The target is the ribonuclease P protein component from Flavobacteriales.

Target sequence: MPETPSFSFSKSERLKSKKLIEATFAAGQKFKAWPLVAKSMEAELPDDVRCQTLVSVSKRSFKRAVDRNRIKRLMREAWRLHKHTAYAALQKHEKQRALVLIYVGKELPTFEGMQASMQTLIAKMIEALEAPEPPQADPQNHG

Starting antibody Fv, numbered sequentially along each chain: VH: QITLKESGPTLVKPTQTLTLTCTVSGFDLSKYIVHWIRQPPGKALEWLGVIGMYGVPYYNAAFMSRLTITKDNSKNQVVLTMNNMDPVDTATYYCAREGGQIYANLYWGQGTLVTVSS VL: DIQMTQSPSSLSASVGDRVTITCKASQDIDNDLAWYQQKPGKAPKLLIYDASTRATGVPDRFSGSGYGTDFTFTISSLQPEDIATYFCQQYFSVPQTFGQGTKLEIK

This is the structural model for those sequences.
Amino acid sequence: MPETPSFSFSKSERLKSKKLIEATFAAGQKFKAWPLVAKSMEAELPDDVRCQTLVSVSKRSFKRAVDRNRIKRLMREAWRLHKHTAYAALQKHEKQRALVLIYVGKELPTFEGMQASMQTLIAKMIEALEAPEPPQADPQNHG
Amino acid sequence: QITLKESGPTLVKPTQTLTLTCTVSGFDLSKYIVHWIRQPPGKALEWLGVIGMYGVPYYNAAFMSRLTITKDNSKNQVVLTMNNMDPVDTATYYCAREGGQIYANLYWGQGTLVTVSS
Amino acid sequence: DIQMTQSPSSLSASVGDRVTITCKASQDIDNDLAWYQQKPGKAPKLLIYDASTRATGVPDRFSGSGYGTDFTFTISSLQPEDIATYFCQQYFSVPQTFGQGTKLEIK
């Protein structure tokens, strides 16, 4: 199925390096927008790629593979639809990121809820790119 | 300065619907996540639910069937509605905001005690 | 839901004492753990977030440590104004869940 260029989620946009995945889980900057968590780390990626993304769902929280696969599909679709604001911010600041998206909810999500949480998560990540490092602009907010 | 304030009735009869309003100031409500949390007298805090930046709520499953959280960014208000109140719902009700990149509840309202009795 | 088991439930100590409160999560929550102080009739006040980071304006005598499931909150030298109930809280996943609290009194 052909996709518009702005909404595709191509092979080159997917995070697959085991070394980079492990580093991102261990040391990535954490962002939260319940029921989603992101961990993000600087990465050297191909010149035309701003971000490589992996989605994850705990087998502990969801024992049936069909449920985990449905959640992963919703996460990928929500990322695909909303990633462009993140890509624009990364391009503006000349940054490249490895990104891990983790579902930490206990219930199956709706797609509406998934999209809202994804947009919130992206907004928080963009705010962190635009703030001087560290601290953040709000004195009570510290990422 | 950032403030949150809960308002609404302090006495509700069993089976009635409770509506509480959290009025906020000092921040842009469209950019922050707000939680509702209650504390029965002498007991632990209980998380009720949250409303995100884009107006989509998430509820504690224990309350989901009778709980509604909405917000109106233009009025700086987050509204909790809880149906079919029971004496066990007697509690102090709080709204609280996360601190942006601090994901714990950094800013709390003063709370409002709601007593449910005949 | 993630259960937070806090101990002790109450504690009596003298001014100047070192006070330790523990919290155990029923599953791994990384460092997504906060400690709150709550005085009678007041809202909780955030003291420690991310297990060990003091919130702005919180005195140095308050500290936290831990990762995973076992967490510790310490007051290094108890002051009279520290009379309160202290709660742990996880924000690893929803629903957020809280410890039962530790009521701290001065002897």

All structures and binding outcomes here are computed, and none is measured.

Round 1 makes heavy-chain I102Y in CDR-H3, where the isoleucine has no stable contact with the target. Under this edit, predicted affinity goes down sharply from that of the starting design, which remains the current lead. The variant cannot be placed reliably on the target, so contacts do not explain the loss.

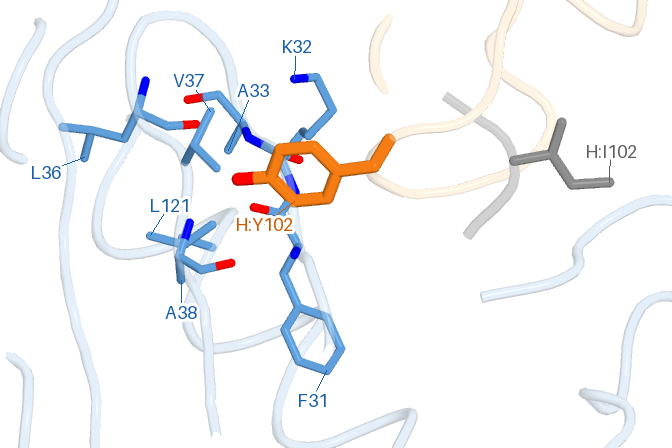
Heavy-chain I102Y overlaid on the earlier pose near target F31, K32 and L121, with the old side chain gray, the new one orange and target residues blue. Here and below, any dashes link polar atoms that lie close in one sampled model; the text follows the consensus of the predictions, so the two can differ.

Round 2 makes heavy-chain Y54L in CDR-H2. The tyrosine lies against A116, Q119 and T120 on a target helix. When the edit is introduced into the current lead, modelled binding declines steeply. No dependable pose emerges, but leucine may lack the broad, flat surface needed to cover this stretch of helix.

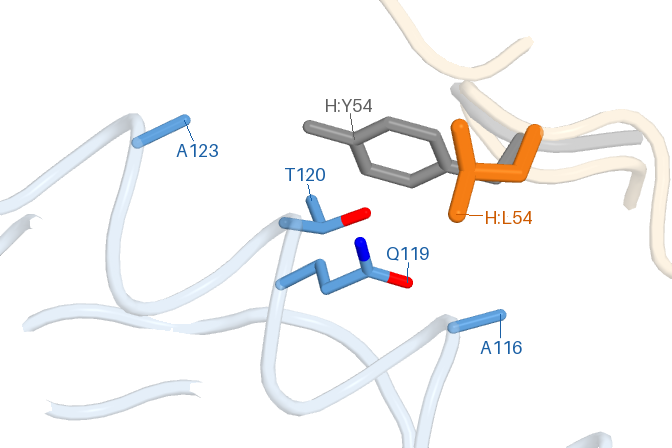
Heavy-chain Y54L overlaid on the earlier pose, beside target A116, Q119 and T120.

Round 3 makes heavy-chain I102T, again replacing the isoleucine that has no lasting target contact. The predicted interaction loses much of its strength against the current lead. The pose is uncertain. Since both a larger aromatic and a smaller polar residue fare badly, isoleucine may help shape CDR-H3.

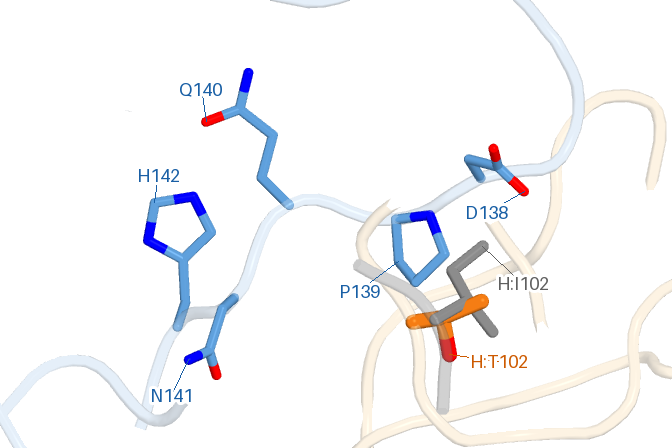
Heavy-chain I102T with target residues D138 to H142.

Round 4 makes heavy-chain R97Y at the base of CDR-H3, where the arginine has no regular target partner. It seems from the prediction that the variant binds far less strongly than the current lead. There is no trustworthy pose to interpret, though the arginine might support the loop from within the antibody.

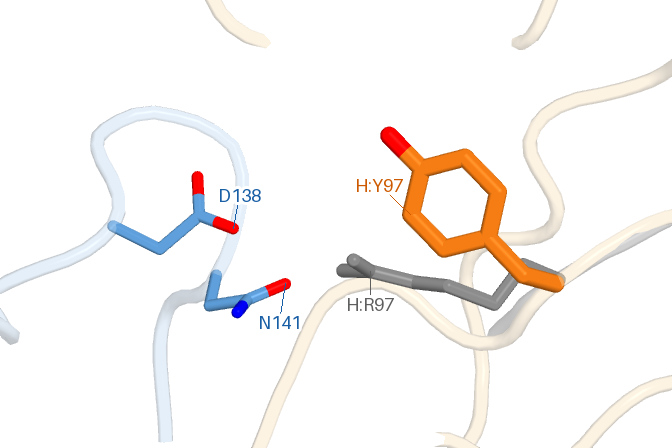
Heavy-chain R97Y overlaid on the earlier pose, with target D138 and N141.

Round 5 makes heavy-chain Y54F, removing the hydroxyl from the ring that rests on target A116, Q119 and T120. Introduced into this binder, the edit is a large improvement for predicted binding, and the variant becomes the current lead. Phenylalanine covers the same residues, but the pose shifts. Heavy-chain V56 now reaches target G113, the heavy-chain G100 backbone hydrogen-bonds to target K124, and heavy-chain Q101 hydrogen-bonds to target E127. Together with the leucine result, this suggests that the helix favors an aromatic ring, which may seat better without a polar tip.

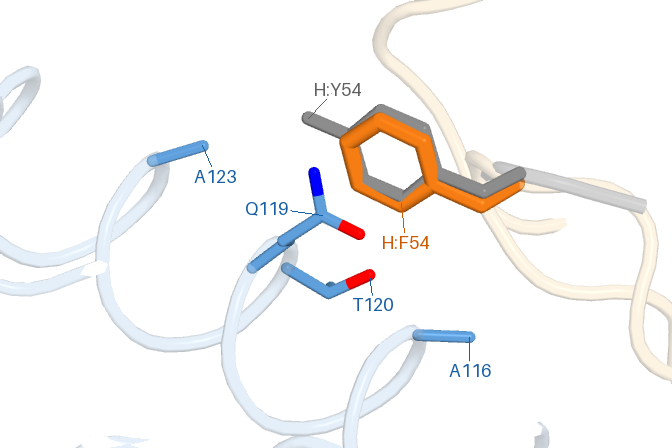
Heavy-chain Y54F beside target A116, Q119, T120 and A123.

Round 6 makes light-chain S93D in CDR-L3, where the serine sits against target W34. Benchmarked against the current lead, the variant ranks higher for predicted binding and replaces it. The aspartate forms a salt bridge with K106 in a target loop. That charge pairing probably outweighs the hydrogen bond between light-chain N31 and target K30, which is lost as the pose moves.

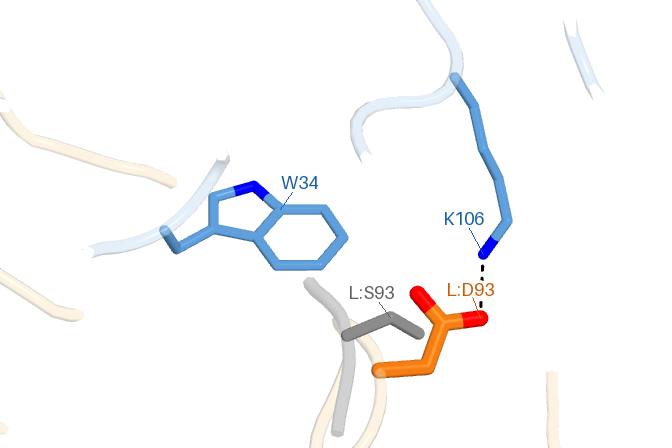
Light-chain S93D with target W34 and K106.

Round 7 combines heavy-chain V34F with light-chain D30E. The valine, in CDR-H1, has no persistent target contact, while the aspartate, in CDR-L1, only grazes target K30. Under these edits, predicted affinity goes up, and both join the current lead. The phenylalanine also makes no stable contact, whereas the glutamate forms a salt bridge with K30 on a target strand. Its extra methylene plausibly brings the charge within reach, but neither edit is tested alone, so the credit cannot be assigned.

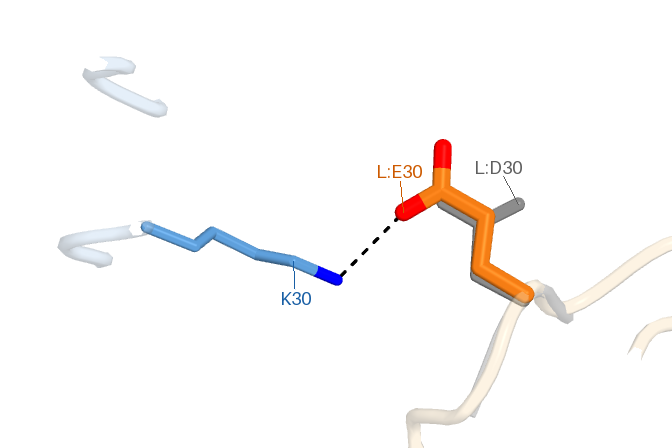
Light-chain D30E with target K30.

Round 8 makes heavy-chain M53I in CDR-H2, where methionine lies along target T120 and K124. When this edit enters the current lead, computed binding declines sharply. Isoleucine keeps only target T120, and the binder shifts. Light-chain E30 gains a salt bridge to target K39, but heavy-chain V56 and Y58 lose target G113 and P35, and light-chain V94 loses its backbone hydrogen bond to target K106. A shorter, branched side chain probably cannot span the helix turn as flexible methionine does.

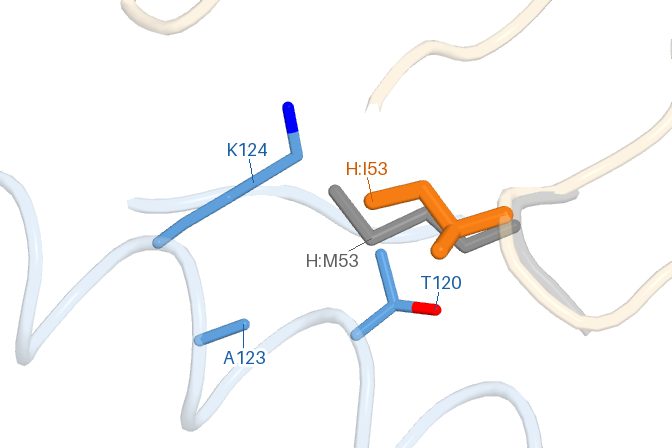
Heavy-chain M53I beside target T120, A123 and K124.

Round 9 combines heavy-chain Y103N with light-chain V94A. The CDR-H3 tyrosine presses against target F31, K32 and K124; the CDR-L3 valine touches target W34 and hydrogen-bonds through its backbone to target K106. The modelled interaction loses strength against the current lead. Alanine preserves the valine's contacts. Asparagine touches target K32 and hydrogen-bonds to target K124 and the K30 backbone, but gives up F31. Heavy-chain G100 and Q101 lose their hydrogen bonds, although salt bridges appear elsewhere. The missing ring may be the cost, but the edits are not separated.

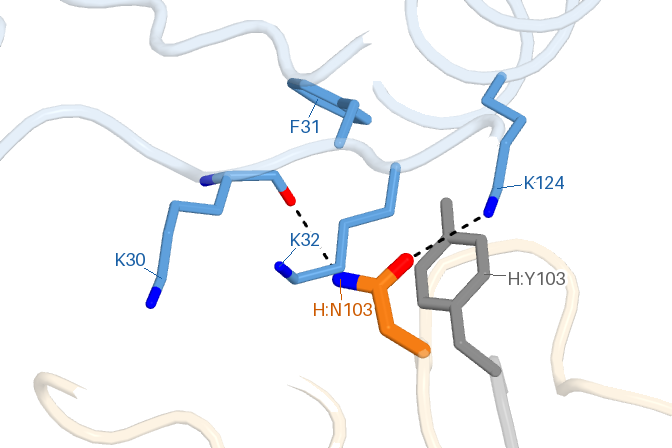
Heavy-chain Y103N with target K30, F31, K32 and K124.

Round 10 combines heavy-chain M53Y with light-chain V94Y, replacing the methionine on target T120 and K124 and the valine at target W34 and K106. It seems that the variant binds less strongly than the current lead in the prediction. Heavy-chain Y53 touches target A33 and T120 and hydrogen-bonds to K124, while light-chain Y94 keeps target W34 but loses K106. The pose moves, taking heavy-chain F54 off target Q119 and T120. Either bulky ring could be displacing the binder.

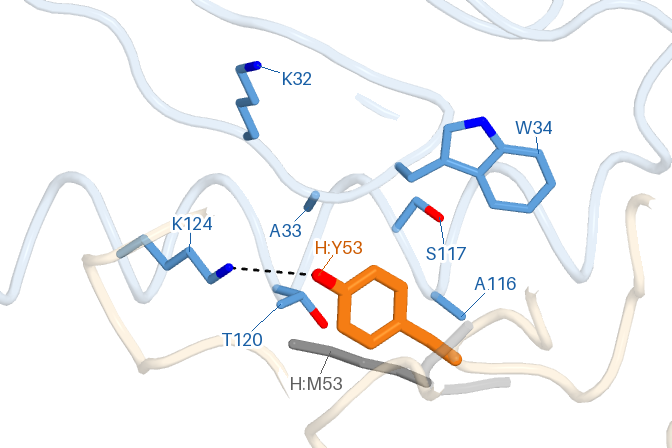
Heavy-chain M53Y, with the old binder overlaid on the new pose, near target A33, T120 and K124.

Round 11 makes heavy-chain Y103L, replacing the ring that meets target F31, K32 and K124. Introduced into this binder, the edit is a large setback for predicted binding. Leucine retains only target K32. Hydrogen bonds from heavy-chain G100 to target K124 and from heavy-chain Q101 to target E127 disappear, despite gains elsewhere. Hydrophobicity alone appears insufficient: neither leucine nor asparagine reaches target F31 as the ring does.

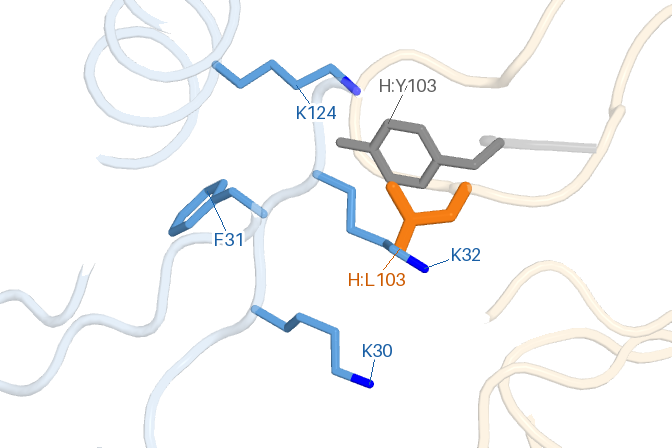
Heavy-chain Y103L with target K30, F31, K32 and K124.

Round 12 makes heavy-chain M53D/V56L in CDR-H2. Methionine covers target T120 and K124, and valine fits against target G113 and A116. Benchmarked against the current lead, the variant ranks far lower for computed binding. Aspartate touches and hydrogen-bonds to target T120 but forms no salt bridge with K124, and leucine keeps only target G113. Reduced nonpolar coverage of the helix is a likely cause, with each edit's share unknown.

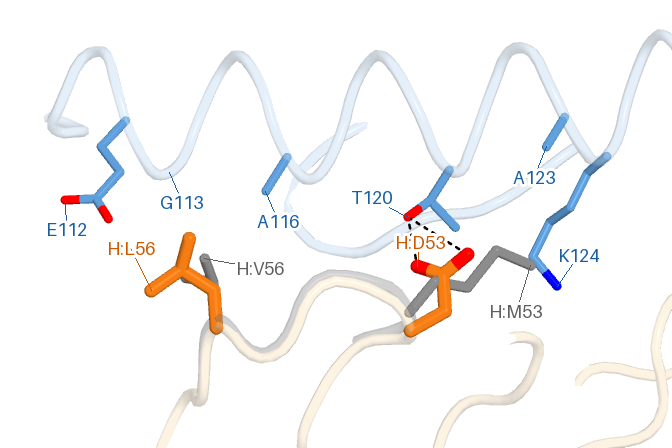
Heavy-chain M53D/V56L beside target G113, A116, T120 and K124.

Round 13 makes light-chain F92L in CDR-L3, where the phenylalanine just brushes target K32 and W34. Under this edit, predicted affinity holds about steady, and the current lead is kept. Leucine makes the same glancing contacts, suggesting that this ring contributes little to the interface.

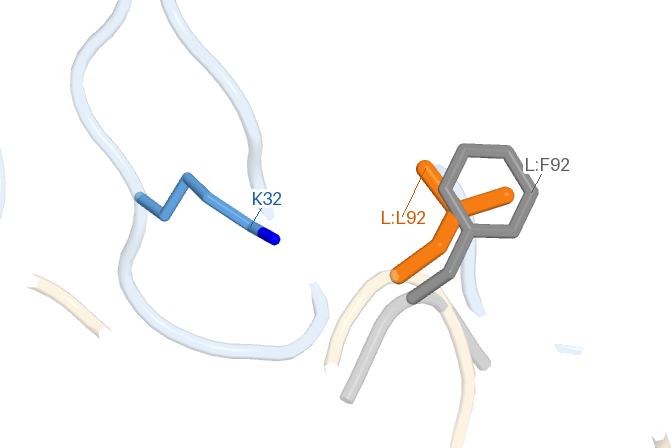
Light-chain F92L with target K32.

Round 14 makes heavy-chain M53I/Y103N. Both original residues lean on target K124, with methionine also on target T120 and tyrosine on target F31 and K32. When the pair is introduced into the current lead, modelled binding declines greatly. Isoleucine again holds only target T120, while asparagine touches target K32 and hydrogen-bonds to K124 in a shifted pose. Heavy-chain M53I alone already causes a large predicted loss, and asparagine does not rescue it.

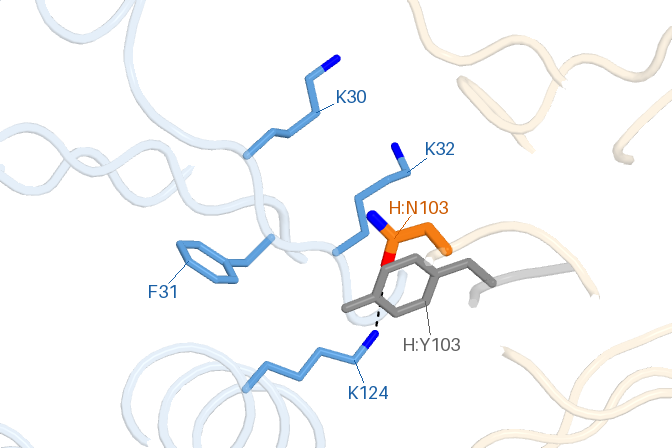
Heavy-chain Y103N with target K30, F31, K32 and K124.

Round 15 makes heavy-chain Q101H in CDR-H3. Glutamine hydrogen-bonds to target E127 and the backbone of target K124. The predicted interaction loses strength against the current lead. Histidine still bonds to target E127 and rests against target F31, K124 and A128. However, the pose changes: heavy-chain I33 and E98 gain contacts, while heavy-chain M53 and G100 lose target K124 and heavy-chain F54 loses target T120. The stiffer ring may make its contacts at the expense of the wider fit.

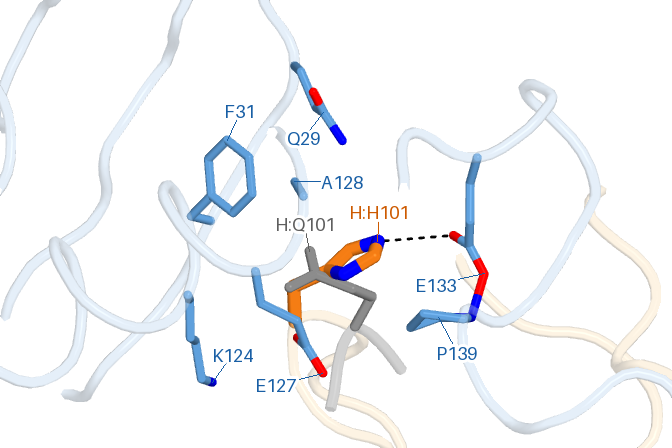
Heavy-chain Q101H with target F31, K124, E127 and A128.

Round 16 combines heavy-chain Q101H with light-chain D32Y. Glutamine bonds to target K124 and E127, and the CDR-L1 aspartate forms salt bridges with target K30 and K32. It seems from the modelling that this variant binds far less strongly than the current lead. No reliable pose is found. The drop exceeds that from histidine alone, which points to an added cost from light-chain D32Y, probably through loss of the charge facing those lysines.

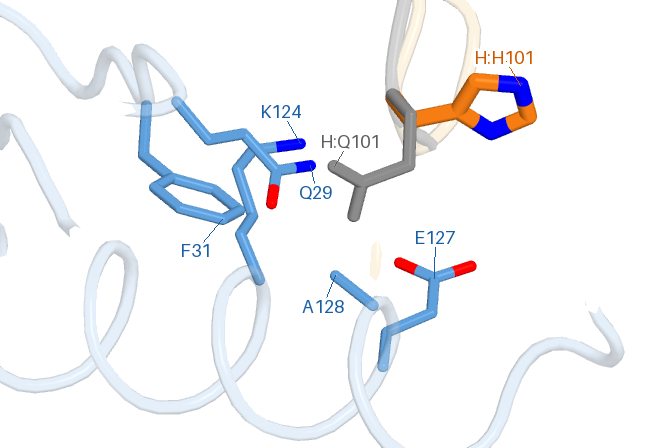
Heavy-chain Q101H overlaid on the earlier pose, near target F31, K124 and E127.

The best design overall comes from round 7 and carries heavy-chain V34F/Y54F and light-chain D30E/S93D. It is predicted to bind far better than the starting design, with a confidently modelled interface.

Final sequence: VH: QITLKESGPTLVKPTQTLTLTCTVSGFDLSKYIFHWIRQPPGKALEWLGVIGMFGVPYYNAAFMSRLTITKDNSKNQVVLTMNNMDPVDTATYYCAREGGQIYANLYWGQGTLVTVSS VL: DIQMTQSPSSLSASVGDRVTITCKASQDIENDLAWYQQKPGKAPKLLIYDASTRATGVPDRFSGSGYGTDFTFTISSLQPEDIATYFCQQYFDVPQTFGQGTKLEIK

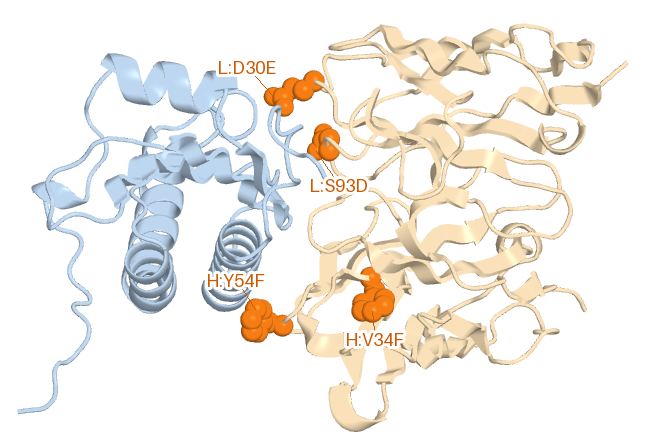
The whole final complex, with the target pale blue, the binder pale orange and side chains that differ from the start as orange spheres.

The predictions favor nonpolar coverage of the target helix from G113 to K124, using flexible methionine at heavy-chain 53, phenylalanine at 54 and valine at 56. Heavy-chain G100 and Q101 add hydrogen bonds at target K124 and E127, and the ring of heavy-chain Y103 spans from that helix to target F31 and K32. Heavy-chain Y58 and light-chain V94 cover target W34.

On the light chain, they favor acids facing the target's lysines: E30 for target K30, D32 for target K30 and K32, and D93 for target K106. Light-chain 92 tolerates leucine.

They disfavor removing the rings at heavy-chain 54 and 103, shortening heavy-chain M53, putting histidine at heavy-chain 101 or trading light-chain D32 for tyrosine. They also favor keeping heavy-chain R97 and I102, even though neither makes a lasting contact with the target.